The target was FlgB, a bacterial flagellar basal body rod protein.

Target sequence: MDVNDKTLKALASSLNFRQMRQEIITSNIANAETPGYKSKRVDFEAALARALDVDDQQQLNTEDSRHFDVGNGGFDNLQPEIYEDPNGVVSDDGNTVDRDAELARMAENKILYDATVQLINKKLGLMKYAVGSSN

Starting minibinder: MDKLERAKERLKEQQELVKEQGSLEERFRKKLDYKIKRMEQYDKYKDKDEKQEIIEELAILRRSMRIFDKIMELIDEEEEEIIRSQ

A model of the two together, with the target as the first chain:
Amino acid sequence: MDVNDKTLKALASSLNFRQMRQEIITSNIANAETPGYKSKRVDFEAALARALDVDDQQQLNTEDSRHFDVGNGGFDNLQPEIYEDPNGVVSDDGNTVDRDAELARMAENKILYDATVQLINKKLGLMKYAVGSSN
Amino acid sequence: MDKLERAKERLKEQQELVKEQGSLEERFRKKLDYKIKRMEQYDKYKDKDEKQEIIEELAILRRSMRIFDKIMELIDEEEEEIIRSQ
Repeated sequence: MDVNDKTLKALASSLNFRQMRQEIITSNIANAETPGYKSKRVDFEAALARALDVDDQQQLNTEDSRHFDVGNGGFDNLQPEIYEDPNGVVSDDGNTVDRDAELARMAENKILYDATVQLINKKLGLMKYAVGSSN
Repeated sequence: MDKLERAKERLKEQQELVKEQGSLEERFRKKLDYKIKRMEQYDKYKDKDEKQEIIEELAILRRSMRIFDKIMELIDEEEEEIIRSQ
């Protein structure tokens, strides 16, 4: 097993990005009553899907002429996009945070984080088994 | 053989972990399917901006499911390759 393994890189990236998403959601909730605060989102799924070669939609819908080559693994330049929520309803004080929606997103991201941890444990278990078998 | 008995026990422990992980993944998939079904019923919804937000969330969740499925597929192929090399 190789530490540069495509599967391990995908799992580590997913875990890191979901941690980042959890932090952004927590910040949105902490600022739900801060005047003028705009809720933030992070998008990493499109880039990760491209790196795993599971989504051909990106080549048809890309707004950006930047070239991503999914044939070489694609993980070296994998960057999440952090942006202001374009669909946020602006309250009287300019704040766009919907606390209930943020709590729901937090719960959903936690489930996906936990599922990613379980897959990491499975992958690590297979790596340990393979090394132990060769001894 | 002491080495053989340790290998059998370790494999049994890994099989229990995979079984438990599959149950988590099944629960996760059921929650995604439920949310997708609810979002598709939003034709009754009057607020365009809220409907658009849900459509974008659905697209992200569907992409997350495909990523997860691909990773599971890769891990399963590696497991089969390891078993065949014995």

All structures and binding outcomes here were predicted by computation, not measured.

## Design 1: R63E

R63, on the binder's second helix, touched target E45, A46 and A49 and formed a salt bridge with D55. With R63E swapped in, predicted binding about matched the template, meaning the best design so far, which remained the starting sequence. E63 kept target E45 and A49 and hydrogen-bonded to Q57, perhaps offsetting the lost bridge.

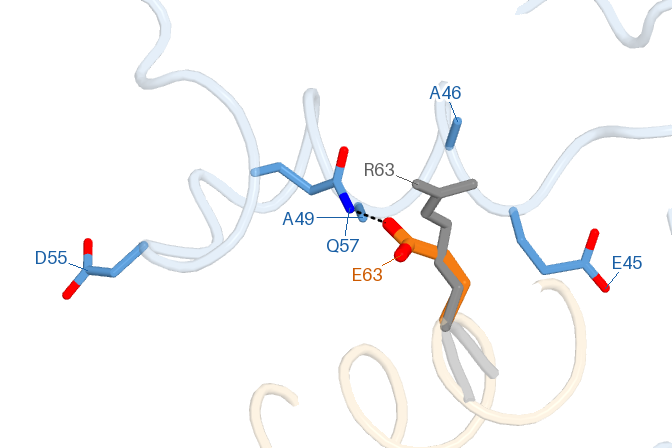
R63E, with the old side chain gray, the new one orange, and target E45, A46, A49, D55 and Q57 blue. Throughout, dashed lines are the polar contacts of just the one model drawn; the discussion ignores those that don't recur across predictions.

## Design 2: K35Y/Q52T/F68E

Binder K35 paired with target E108, Q52 grazed target N87, and F68 lay against target A115 and L119. Predicted affinity diminished with these edits. No reliable pose emerged, but putting glutamate on a nonpolar patch was one plausible cost.

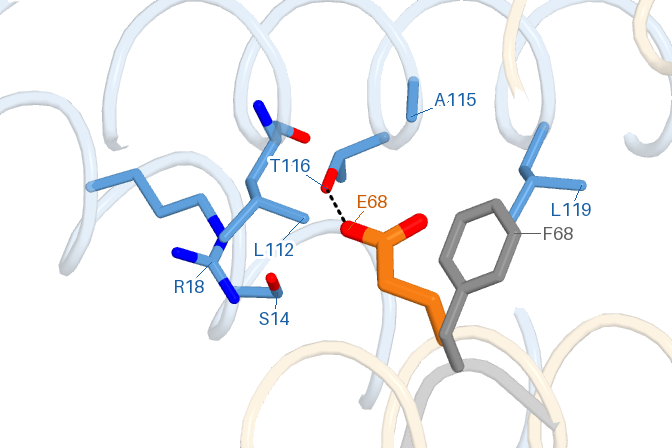
F68E near target L112, A115, T116 and L119.

## Design 3: K31G/K70L/E78N

Binder K31 and K70 touched target I111 and V54 respectively, while E78 bridged to target K123 near D5. The edited form performed worse than the template in prediction. Its placement was uncertain; a lost salt bridge or a helix-loosening glycine may have contributed.

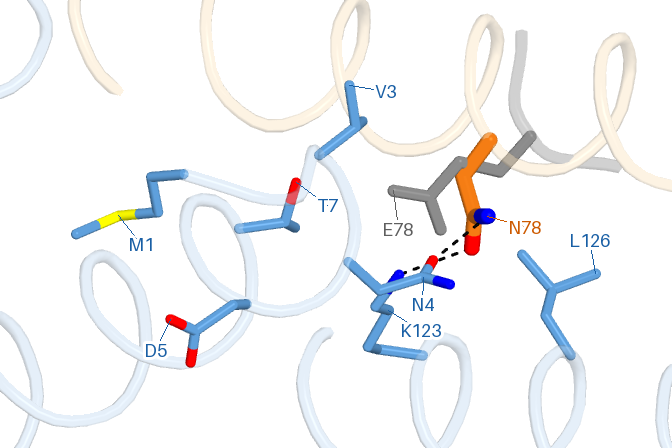
E78N near target D5, K123 and L126.

## Design 4: I75W

Binder I75 nestled among target T7, L119 and K122. I75W seemed to leave computed affinity lower. There was no dependable pose, but tryptophan was probably too bulky for that space.

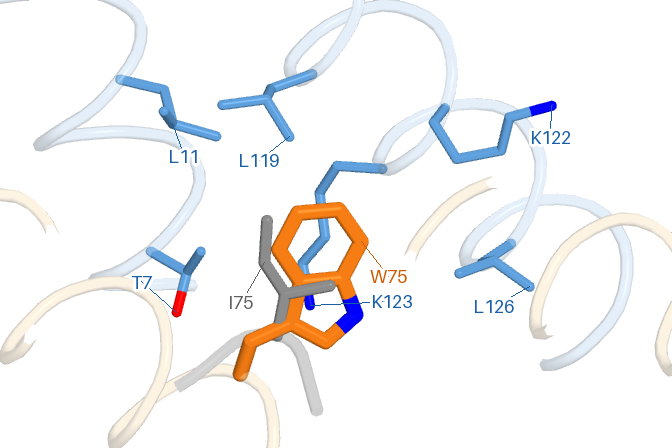
I75W among target T7, L119 and K122.

## Design 5: Q14M/F28E/E57V

Binder Q14 had no steady partner, F28 covered target I111 and L112, and E57 bridged to target R41 and R105. The variant was predicted to associate less readily than the template. Its pose was unsettled, leaving both the lost aromatic ring and the lost acid at 57 as suspects.

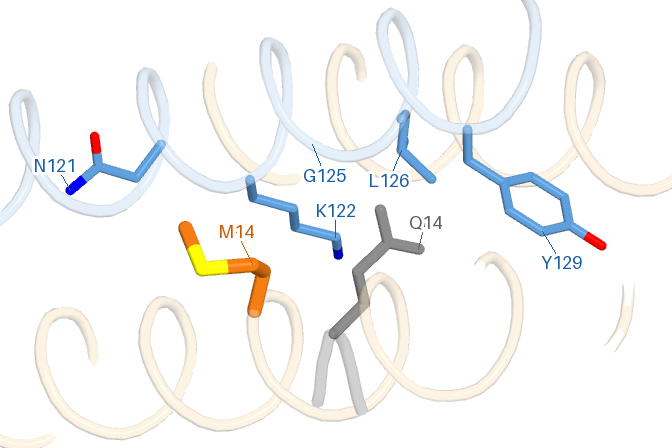
Q14M laid onto the template's pose, near target K122, G125 and Y129.

## Design 6: M72N/I75K/E79Y

Binder M72 touched target L119, I75 sat among target T7, L119 and K122, and E79 met target L126. In silico, these edits lowered affinity sharply. No trustworthy pose resulted. Polar replacements probably suited L119 poorly, and K75 may have been repelled by nearby target lysines.

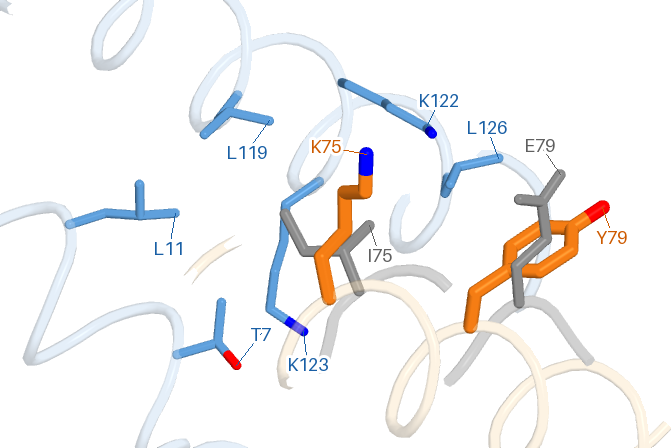
I75K/E79Y near target L119, K122, K123 and L126.

## Design 7: L61A/E79I/I82V

Binder L61 brushed target E108, E79 touched target L126, and I82 reached target M1, L126, Y129 and A130. With these swaps, the binder was expected to bind much like the template, which stayed. I79 kept target L126, V82 only grazed target Y129, and A61 had no steady contact. Gains elsewhere, including binder L17 against target K122, may have compensated.

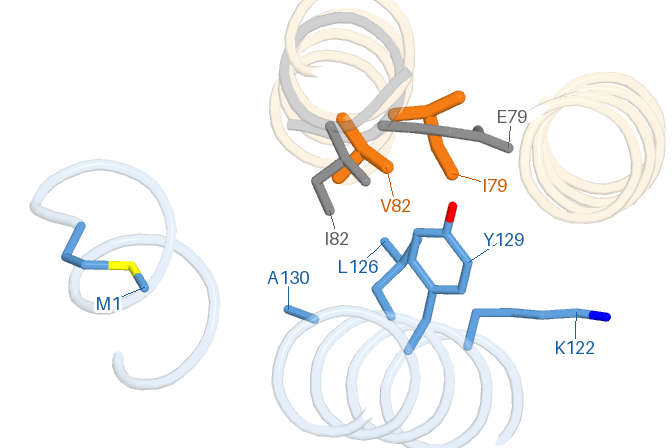
E79I/I82V beside target L126, Y129 and A130.

## Design 8: D49H/I60T/I75Y

Binder D49 skimmed target N87, I60 rested on target E45, and I75 contacted target T7, L119 and K122. Modelled affinity fell below the template's. No convincing pose emerged. Tyrosine may have crowded the site, as suspected for I75W, though its effect was not isolated.

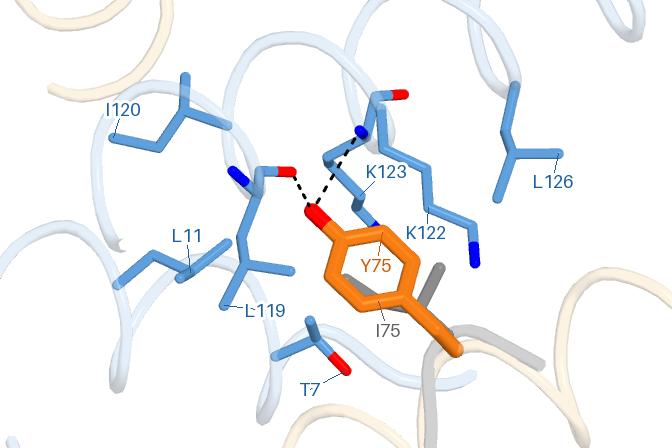
I75Y among target T7, L11, L119 and K122.

## Design 9: E53R/R63V/I82Y

Binder E53 bridged to target R41 and R105, R63 bridged to target D55, and I82 lay against the target patch around Y129. This form performed on a par with the template in prediction and was not kept. Those bridges vanished, but R53 hydrogen-bonded to the backbone of target N87, and Y82 to target S133, possibly balancing the loss.

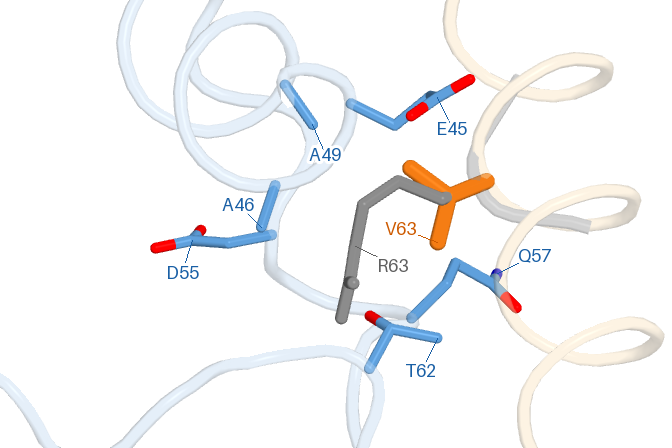
R63V near target E45, A49 and D55.

## Design 10: E13M/L24I/E57D

On the binder's first helix, E13 lacked a steady partner and L24 touched target Q118; on the second, E57 paired with target R41 and R105. The edits appeared to leave predicted affinity higher, and this became the template.

M13 reached target G125 and Y129, I24 added target A115, and D57 kept both bridges. Binder R10 and L17 also engaged target Y129 and K122 respectively. Broader packing by the first helix likely helped, though no single edit could be credited.

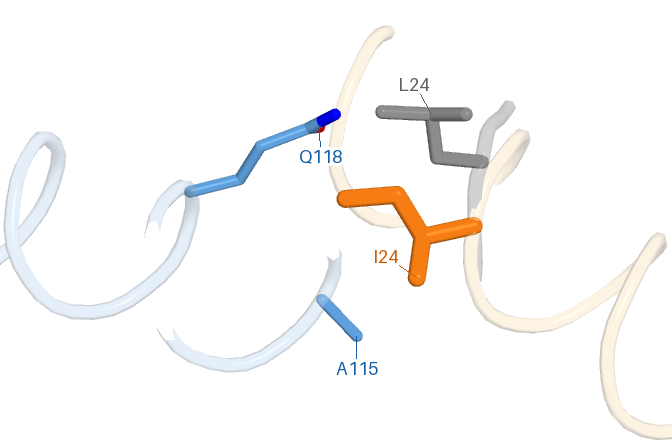
L24I beside target A115 and Q118.

## Design 11: Q21M/D49K/E73A

Binder Q21 and D49 made only glancing contact with target K122 and N87 respectively, and E73 had no steady partner. The variant was predicted to associate more readily than the template, and replaced it.

M21 settled against target A115 and Q118, K49 rested on target N87, and A73 stayed uninvolved. Binder I24 and R27 both gained target D114, the latter through a salt bridge. Extra first-helix packing was again a plausible contributor.

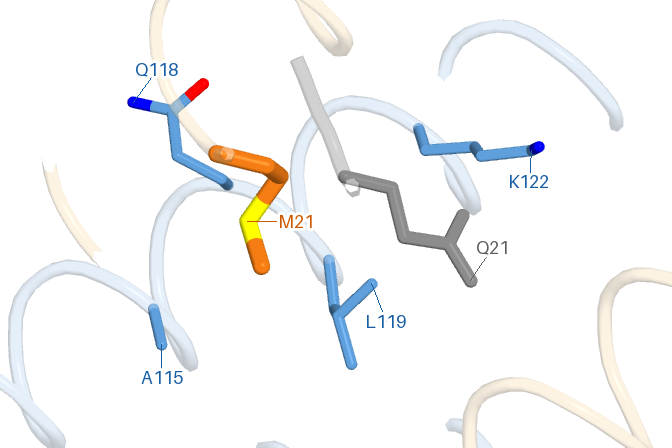
Q21M near target A115, Q118, L119 and K122.

## Design 12: R63K

Binder R63 still stretched across target E45, A46 and A49 to pair with D55. In silico, R63K lowered affinity. K63 kept only target E45, and binder I24 and R27 lost target D114. Lysine's shorter reach may have mattered, but earlier glutamate and valine variants tolerated losing the D55 bridge, so local contacts did not fully explain the drop on this template.

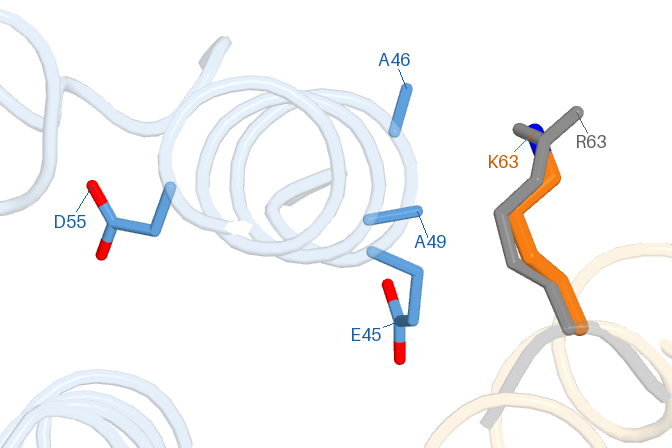
R63K beside target E45, A46, A49 and D55.

## Design 13: L17F

L17, on the binder's first helix, touched target K122. Swapping in L17F gave a far stronger predicted binder, which became the template. F17 spread across target Q118, L119 and K122. Its broad ring probably covered the leucine and the neighboring side chains' nonpolar stems better, outweighing losses such as the bridge from binder D76 to target K122.

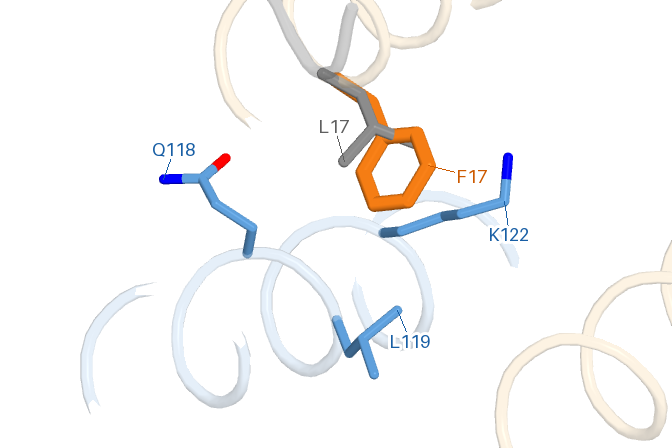
L17F against target Q118, L119 and K122.

## Design 14: R63A/S64D/I82L

Binder R63 bridged to target D55, S64 hydrogen-bonded to target R18 and E45, and I82 touched target L126, Y129 and A130. Predicted affinity dropped far below the template's. D64 paired with target R18 but sat against negatively charged E45, while A63 kept only target E45 and L82 lost target L126. Repulsion and thinner packing may both have hurt.

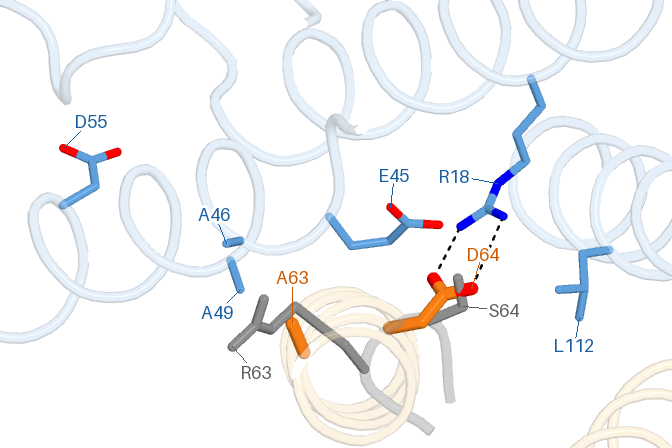
R63A/S64D near target R18, E45, A49 and D55.

## Design 15: F28M/I60V/E79L

Binder F28 covered target I111 and L112, I60 touched target E45, and E79 met target L126 while now bridging to K122. This form performed far worse than the template in prediction. The new residues kept their packing partners, but the bridge disappeared, and binder F17, M21 and I24 each lost contact area. Looser first-helix seating may have added to the cost.

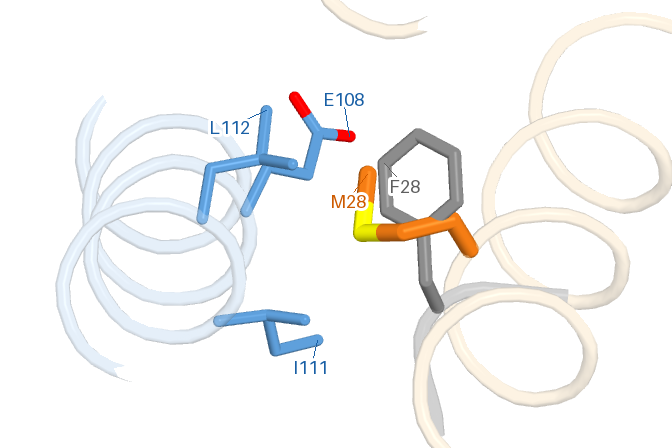
F28M beside target E108, I111 and L112.

## Design 16: Q14M

In this template, binder Q14 hydrogen-bonded to target K122. Q14M seemed to leave computed affinity lower. M14 found no steady partner, and losing the hydrogen bond likely cost more than was recovered when binder D76 again paired with target K122.

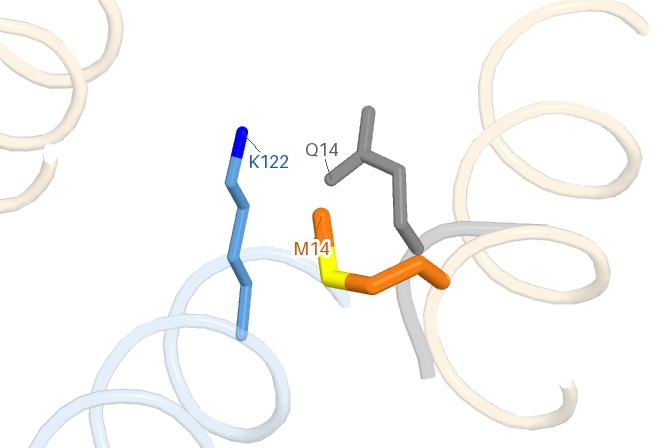
Q14M near target K122.

## What FlgB wanted from a binder

The best overall was design 13, carrying E13M/L17F/Q21M/L24I/D49K/E57D/E73A and predicted to bind far better than the start.

Final sequence: MDKLERAKERLKMQQEFVKEMGSIEERFRKKLDYKIKRMEQYDKYKDKKEKQEIIEDLAILRRSMRIFDKIMALIDEEEEEIIRSQ

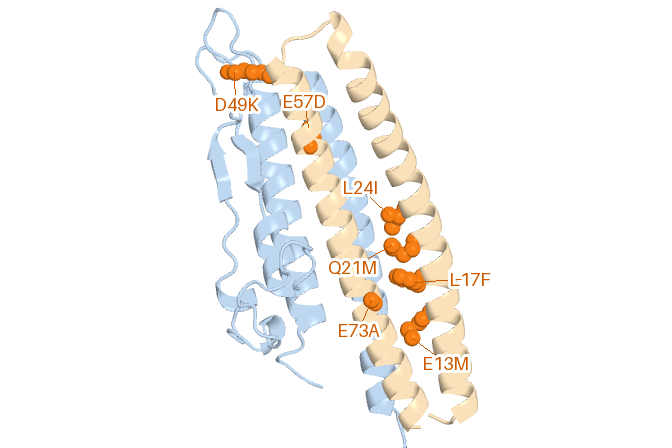
The final complex, with the target pale blue, the binder pale orange, and side chains that differ from the start as orange spheres.

The predictions favored a nonpolar face on the binder's first helix, with M13, F17, M21, I24 and F28 running along the target from I111 to G125. Phenylalanine at 17 was the only gain traced to a single edit. On the second helix, the best designs kept hydrophobic F68 and M72 against target L119, with isoleucine at binder position 75.

Around that core, the predictions favored matched polar partners: an acid at binder 57 for target R41 and R105, neutral S64 for target R18 and E45, and Q14 and E79 for target K122. Arginine beat lysine at binder 63, although the starting design tolerated changes there and at 53, 79 and 82.

The predictions argued against tryptophan at binder 75 and methionine at 14. Less certainly, because the edits came in groups, they also discouraged tyrosine or lysine at 75, acids at 28, 64 or 68, and giving up the ring at 28.